Side-chain chemistry of a minibinder against a DUF4268 domain

A surface that mixes acidic and nonpolar side chains is awkward to cover, because nonpolar groups gain from leaving water while carboxylates pay for it. Such a surface forms the site considered here, on a DUF4268 domain-containing protein from Bacteroidota. All structures and binding outcomes described here are computed, not measured.

The target sequence is: MYSRSENSQVRQDFWTAFGMYMKPVPSATGFRTNGQNYKTGIKDIYFRMRAERDFASIGIEICHKDLEMQQLYFEQFLEFKKLLEAELGESWTWEMHVPNSEGRLISRIQTVKPGPNVMDKDTWPEIISFLKPRIIALDAFWTNIKPAFEDG

The starting design, a helical minibinder of 63 residues, is: MKSSEEILRELEEAAAEVRAKIREFRRLKADGTLTPEGEAEKRVAQRAYIVLHNQIERRKRRQ

Predicted structure:
Amino acid sequence: MYSRSENSQVRQDFWTAFGMYMKPVPSATGFRTNGQNYKTGIKDIYFRMRAERDFASIGIEICHKDLEMQQLYFEQFLEFKKLLEAELGESWTWEMHVPNSEGRLISRIQTVKPGPNVMDKDTWPEIISFLKPRIIALDAFWTNIKPAFEDG
Amino acid sequence: MKSSEEILRELEEAAAEVRAKIREFRRLKADGTLTPEGEAEKRVAQRAYIVLHNQIERRKRRQ
């Protein structure tokens, strides 16, 4: 359907469109500068959004090489689980020490919407409607709890 | 006068002690016997470990 270079361009066009939908949204932590990626300000902790051929997803990823550090950060997020669920209005999946797509162990807290295809522009509104409110909720959550993750 | 190697060893010993405390707090939490005061102590220990770990890693990169 699409060549490799056309595939990359459609994906980039999606994140450009997403970024434009996010541009008027105020952010306490600087969200609007990245489109696809959210800068948490804490090393090895990321808010990751994905738009793929058969799903979209959003989550918190803890990617520290030291698995004890991953567990410590994961347990810190667990202290805020009720607050996170209140901000999100839903429950997400909590996974410690699981392989990512590249086979590396990470810990993550995520939700997945099966069905939409980033290569099909007709599904873009569905993907954006899934991602936008959730990243806004994560930004609000992070504003309140980021100091708990800072070294001091 | 402490050498760089002595300081690293002392940091590693401190980190190991803090990690042992964290593991004990985890056991108490799993058993349902961790008090609210223990939860606060656990958070302090977790922060201490993160600081110690980062200092240890920086010193290892300079060796």

Each design mutates the running best binder and is compared with it. Its mutations are carried forward only if it takes that place.

The first design makes His the residue at a site in helix 1 through Arg23His. The arginine has no assignable contacts, since the starting binder cannot be placed reliably. The mutation is predicted to strengthen binding and is kept. The histidine hydrogen-bonds to target Glu68, which may help fix the helix in one position.

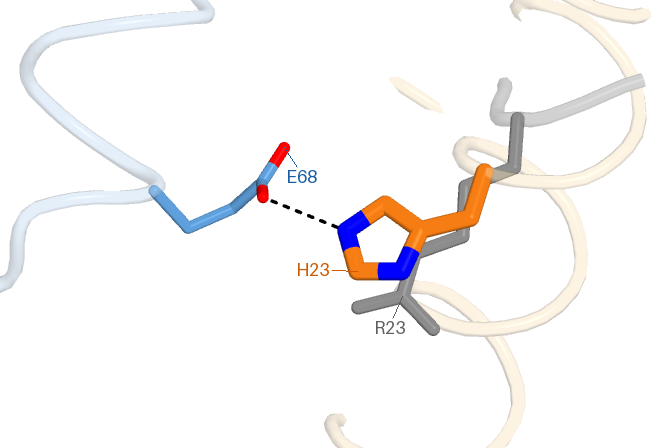
Arg23His beside target Glu68, with the old side chain in gray, the new one in orange and target residues in blue. Throughout, dashed lines are the polar contacts of just the one model drawn; the text counts only contacts that most of the models share.

Tyr49Phe, in helix 2, removes a hydroxyl that hydrogen-bonds to target Asp66, from a ring lying against target Glu68, Met69 and Leu72. The change is predicted to be harmful, and tyrosine stays. The binder no longer has a well-defined placement, suggesting that this arrangement depends on the hydrogen bond.

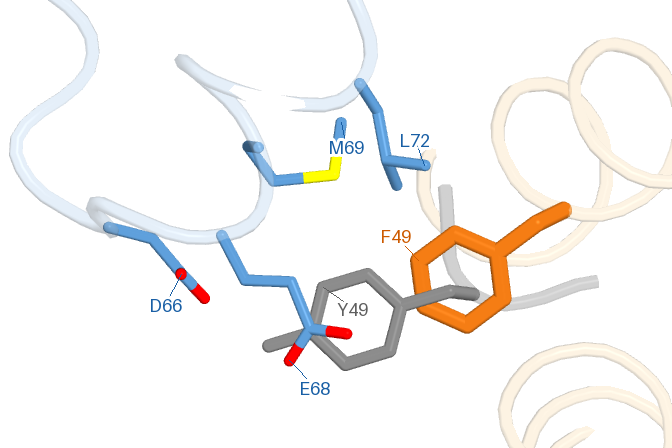
Tyr49Phe with target Asp66, Glu68, Met69 and Leu72.

Further along helix 2, Asn54Val replaces an amide that only grazes target Met69. It is predicted to weaken binding and is dropped. No reliable binding mode emerges, and so faint an original contact does not explain why.

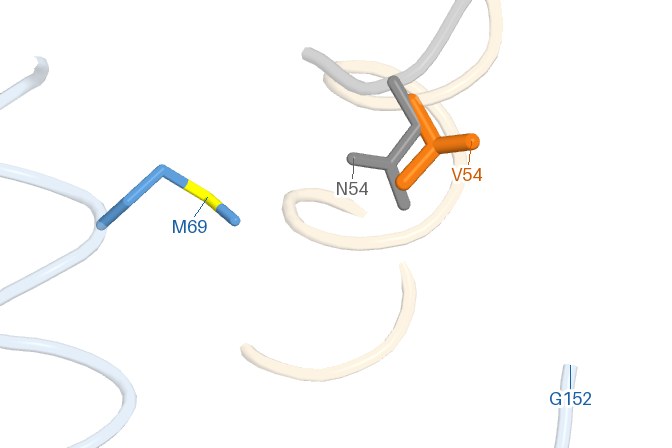
Asn54Val with target Met69 and Gly152.

Arg26Leu alters a helix 1 arginine that forms salt bridges with target Glu68 and Glu75 and rests on Gln71. The design is predicted to destabilize the complex severely and is discarded. Its placement is uncertain, probably because leucine offers neither carboxylate a countercharge.

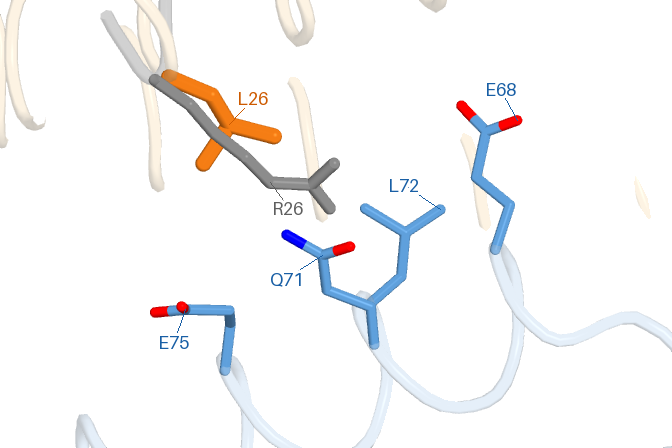
Arg26Leu with target Glu68, Gln71, Leu72 and Glu75.

Gln46Ile + Arg47Gly + Asn54Val changes three positions in helix 2. The glutamine touches target Leu72 and hydrogen-bonds to Glu75, the arginine brushes target Ala148, Phe149, Asp151 and Gly152, and the asparagine grazes target Met69. Together the mutations are predicted to be helpful, giving a new running best.

The binder shifts so that Ile46 lies against target Leu72 and Glu75, Gly47 skims target Gln76 and Ala148, and Val54 meets target Ile42. Binder Arg19 trades packing against target Glu68 for a salt bridge with Asp66, while binder His23 and Arg43 settle against target Glu68 and Glu79, respectively. Binder Tyr49 loses its hydrogen bond to target Asp66 and its contact with Glu68. Since valine alone is unfavorable, its partners may create a geometry that accommodates it, but no single mutation can be credited.

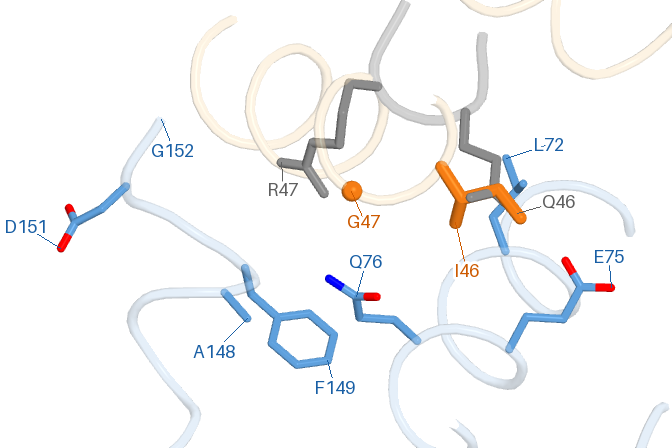
Gln46Ile + Arg47Gly with target Leu72, Glu75, Gln76, Ala148, Phe149, Asp151 and Gly152.

Val51His replaces a helix 2 side chain nestled against the target's terminal Glu150, Asp151 and Gly152. Binding is predicted to weaken greatly, so valine remains. The variant cannot be positioned with confidence, perhaps because the larger ring does not fit there.

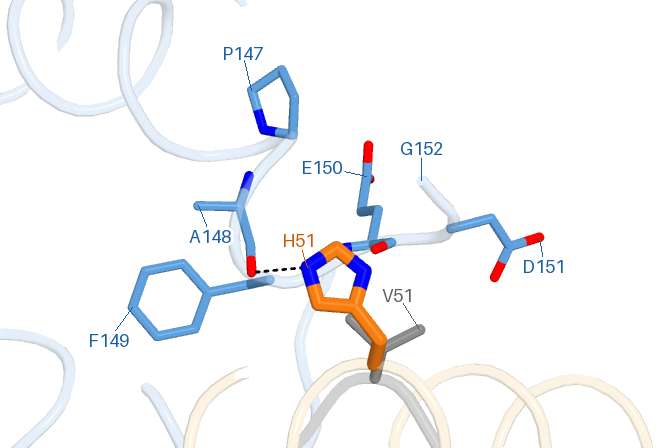
Val51His with target Pro147 through Gly152.

Glu57Arg reverses the charge of a helix 2 residue in marginal contact with target Lys43. This is predicted to be very harmful and is not retained. No dependable new contacts can be assigned, although repulsion between the arginine and the lysine is a plausible cause.

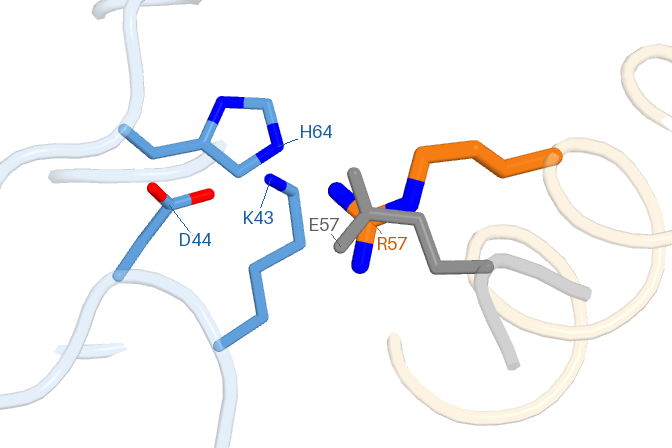
Glu57Arg with target Lys43, Asp44 and His64.

At the next position, Arg58Lys shortens a side chain that hydrogen-bonds to the backbone of target Gly41 and pairs with Glu150. The mutation is predicted to destabilize the complex markedly, and arginine stays. The binding mode becomes unclear. Lysine preserves the charge, but may lack the reach and branched hydrogen-bond donors to engage both partners.

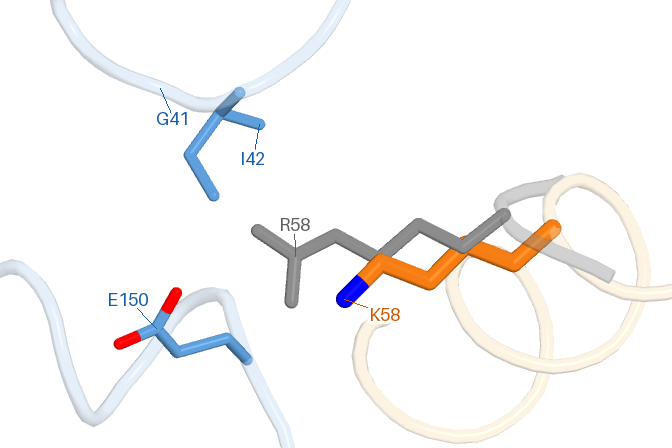
Arg58Lys with target Gly41, Ile42 and Glu150.

Arg26Pro + Val54Ala replaces both the arginine bridging target Glu68 and Glu75 and the valine touching target Ile42. The pair is predicted to weaken binding sharply and is rejected. The binder finds no settled position. Lost salt bridges, a helix disrupted by proline and reduced nonpolar contact could each contribute.

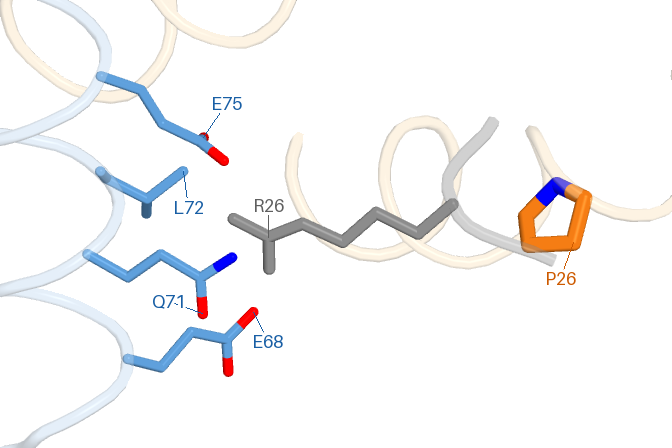
Arg26Pro, laid onto the earlier design's pose, with target Glu68, Gln71, Leu72 and Glu75.

Tyr49Phe is now made where the tyrosine lies against target Met69 and Leu72. It is predicted to stabilize the complex and joins the running best. Phenylalanine keeps both contacts. The contrast with its earlier outcome probably reflects the shifted binder: with the bond to target Asp66 already gone, the hydroxyl may incur a desolvation cost for no return.

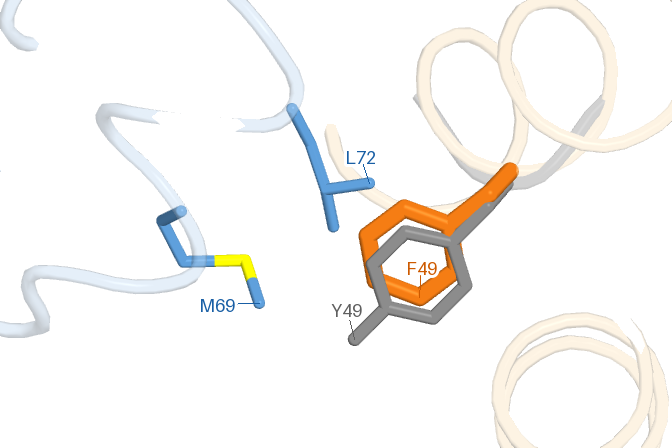
Tyr49Phe with target Met69 and Leu72.

Ile46Leu exchanges the side chain contacting target Leu72 and Glu75 for its isomer. Predicted to be strongly harmful, it is set aside. The model yields no trustworthy placement, which suggests that the shape of isoleucine matters as well as its hydrophobicity.

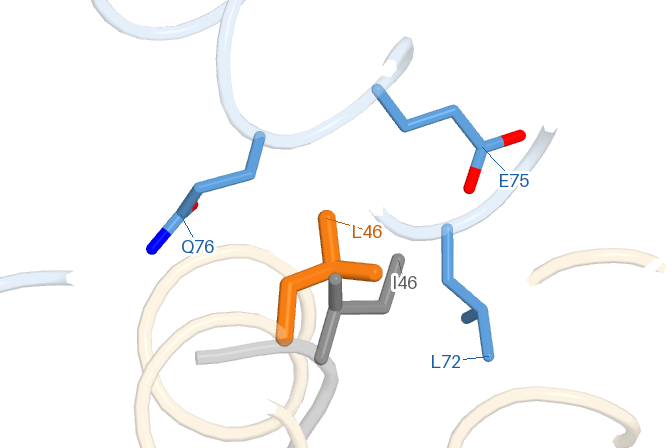
Ile46Leu with target Leu72, Glu75 and Gln76.

In helix 1, Ile22Met + Arg26Lys alters an isoleucine touching target Leu72 and the arginine that pairs with target Glu68 and Glu75 and rests on Gln71. Binding is predicted to weaken substantially, and neither mutation is kept. The new contacts are unresolved. Lysine may span the two acids poorly, or flexible methionine may pack less well, but the effects cannot be separated.

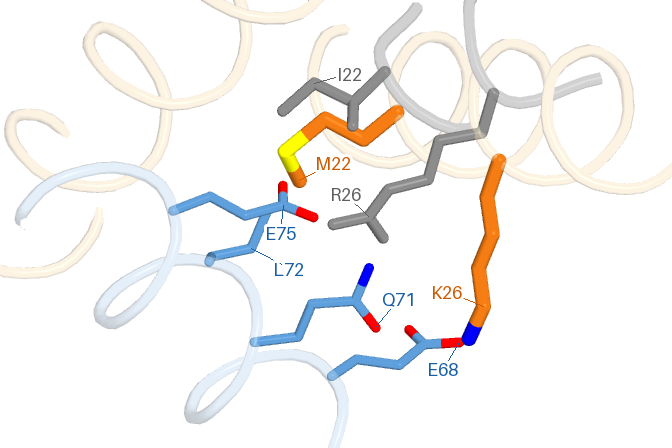
Ile22Met + Arg26Lys with target Glu68, Gln71, Leu72 and Glu75.

Glu17Ala changes a helix 1 residue with no persistent contact with the target. It is predicted to be helpful and is carried forward. Alanine makes no lasting contact either, so the interface offers no explanation. Greater helix propensity or less negative charge facing an acidic target might contribute.

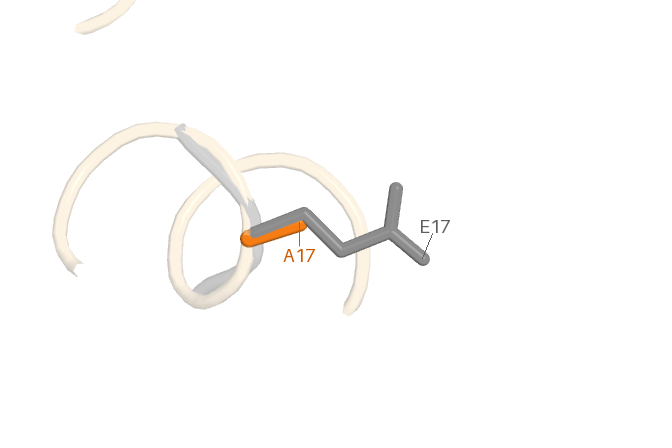
Glu17Ala, with no target residue near enough to draw.

Phe49Leu removes the ring lying against target Met69 and Leu72. The change is predicted to destabilize the complex considerably, and phenylalanine stays. Leucine retains only the Leu72 contact, and the binder moves, losing the links from its Arg19, Ile22 and His23 to target Asp66, Leu72 and Glu68, respectively. Binder Arg58 gains a salt bridge with target Asp151, but binder Arg61 approaches the like charge of target Lys43. The ring apparently helps hold both helices in register.

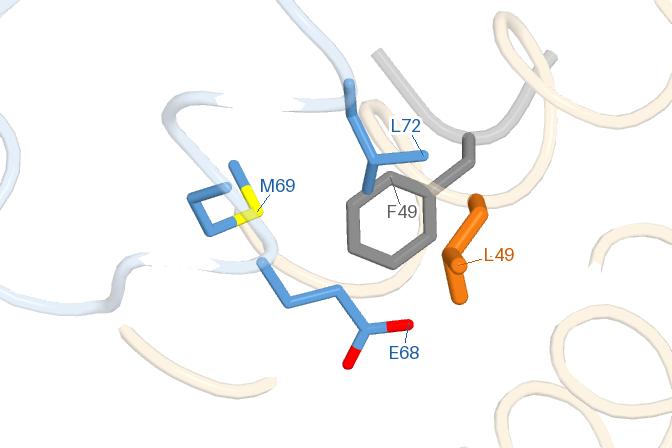
Phe49Leu with target Glu68, Met69 and Leu72.

Ala48Lys adds a charge at a helix 2 position that does not consistently touch the target. It is predicted to be harmless but without benefit, leaving the running best unchanged. Lysine also finds no steady partner, presumably remaining in solvent.

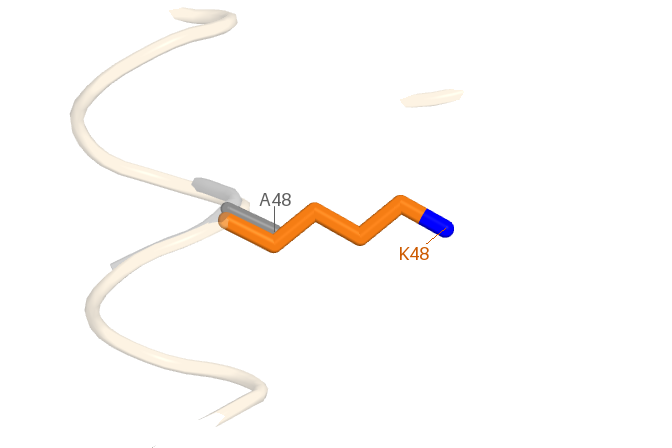
Ala48Lys, with no target residue close enough to show.

His53Met replaces a helix 2 ring that contacts target Met69 and Tyr73 and hydrogen-bonds to the latter. The design is predicted to weaken binding greatly and is discarded. Methionine touches only Met69. Also lost are the salt bridge from binder Arg43 to target Glu79 and the contacts of binder Ile46 and Val54 with target Glu75 and Tyr73, respectively. The histidine's hold on Tyr73 therefore seems to steady much of the helix.

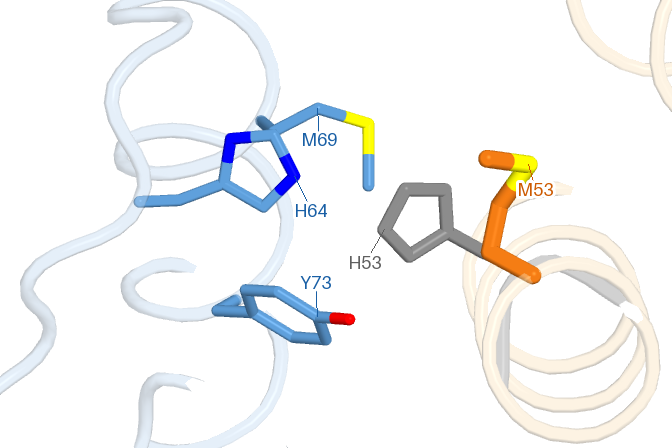
His53Met with target His64, Met69 and Tyr73.

Arg19Leu + Phe25Leu, in helix 1, replaces an arginine paired with target Asp66 and Glu68 and a phenylalanine without lasting target contact. The combination is predicted to strengthen binding and becomes the running best. Leu19 only brushes target Glu68 and Leu72, Leu25 has no steady partner, and binder Arg26 loses contact with target Gln71. These contacts do not account for the gain, and neither mutation is tested alone.

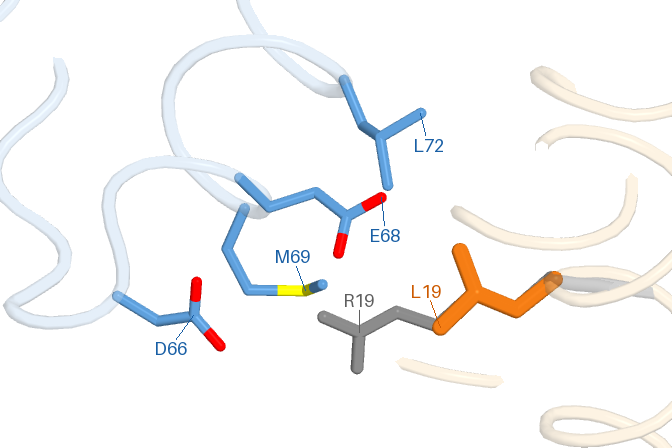
Arg19Leu with target Asp66, Glu68, Met69 and Leu72.

Phe49Lys puts a charged chain in place of the ring covering target Met69 and Leu72. It is predicted to be highly harmful and is rejected. Lysine touches only Leu72. Binder Leu19 and Arg26 gain contacts with target Glu68 and Gln71, respectively, and binder Lys42 pairs with target Glu75. However, binder Val51 leaves target Glu150 and Gly152, and binder His53 loses its hydrogen bond to target Tyr73. As with leucine, uncovering Met69 seems to unsettle the wider interface.

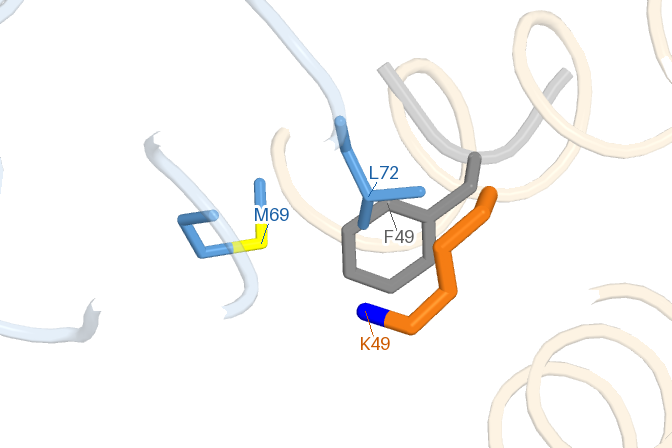
Phe49Lys with target Met69 and Leu72.

The best design overall carries Glu17Ala + Arg19Leu + Arg23His + Phe25Leu + Gln46Ile + Arg47Gly + Tyr49Phe + Asn54Val. It is predicted to bind far better than the start, with a confidently modelled interface.

Its sequence is: MKSSEEILRELEEAAAAVLAKIHELRRLKADGTLTPEGEAEKRVAIGAFIVLHVQIERRKRRQ

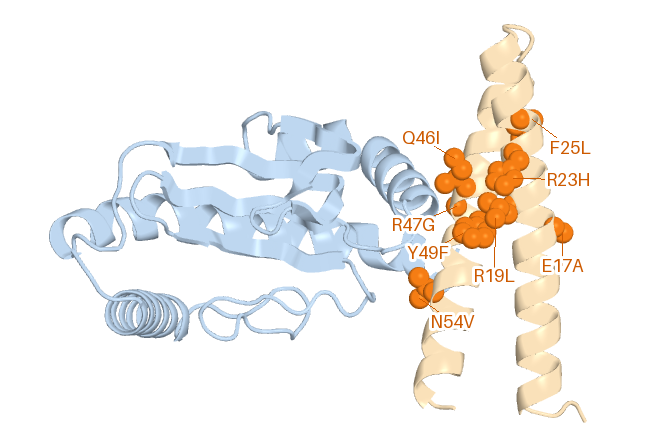
The final complex, with the target in pale blue, the binder in pale orange and side chains that differ from the start as orange spheres.

The predictions favor a closely fitted nonpolar core over target Met69, Leu72 and Tyr73. The binder supplies it with Ile22, a beta-branched Ile46, Ile50 and an aromatic ring at position 49, preferably phenylalanine when a hydroxyl has no partner. Binder His53 adds a hydrogen bond to target Tyr73, compact Val51 fits the target's terminus, and Val54, accompanied by Ile46 and Gly47, meets target Ile42 and Tyr73.

Around this core, the predictions favor specific partners for the acids: binder His23 for target Glu68, Arg26 for target Glu68 and Glu75, Arg43 for target Glu79, and Arg58 for target Glu150 and the Gly41 backbone. Positive charge is not favored everywhere, since the binder can spare it at position 19, gains nothing from it at 48 and fares badly with it at 49 or 57. The other changes to avoid are removing the rings at 49 and 53, putting leucine at 26 or histidine at 51, and the seemingly conservative Ile46Leu and Arg58Lys.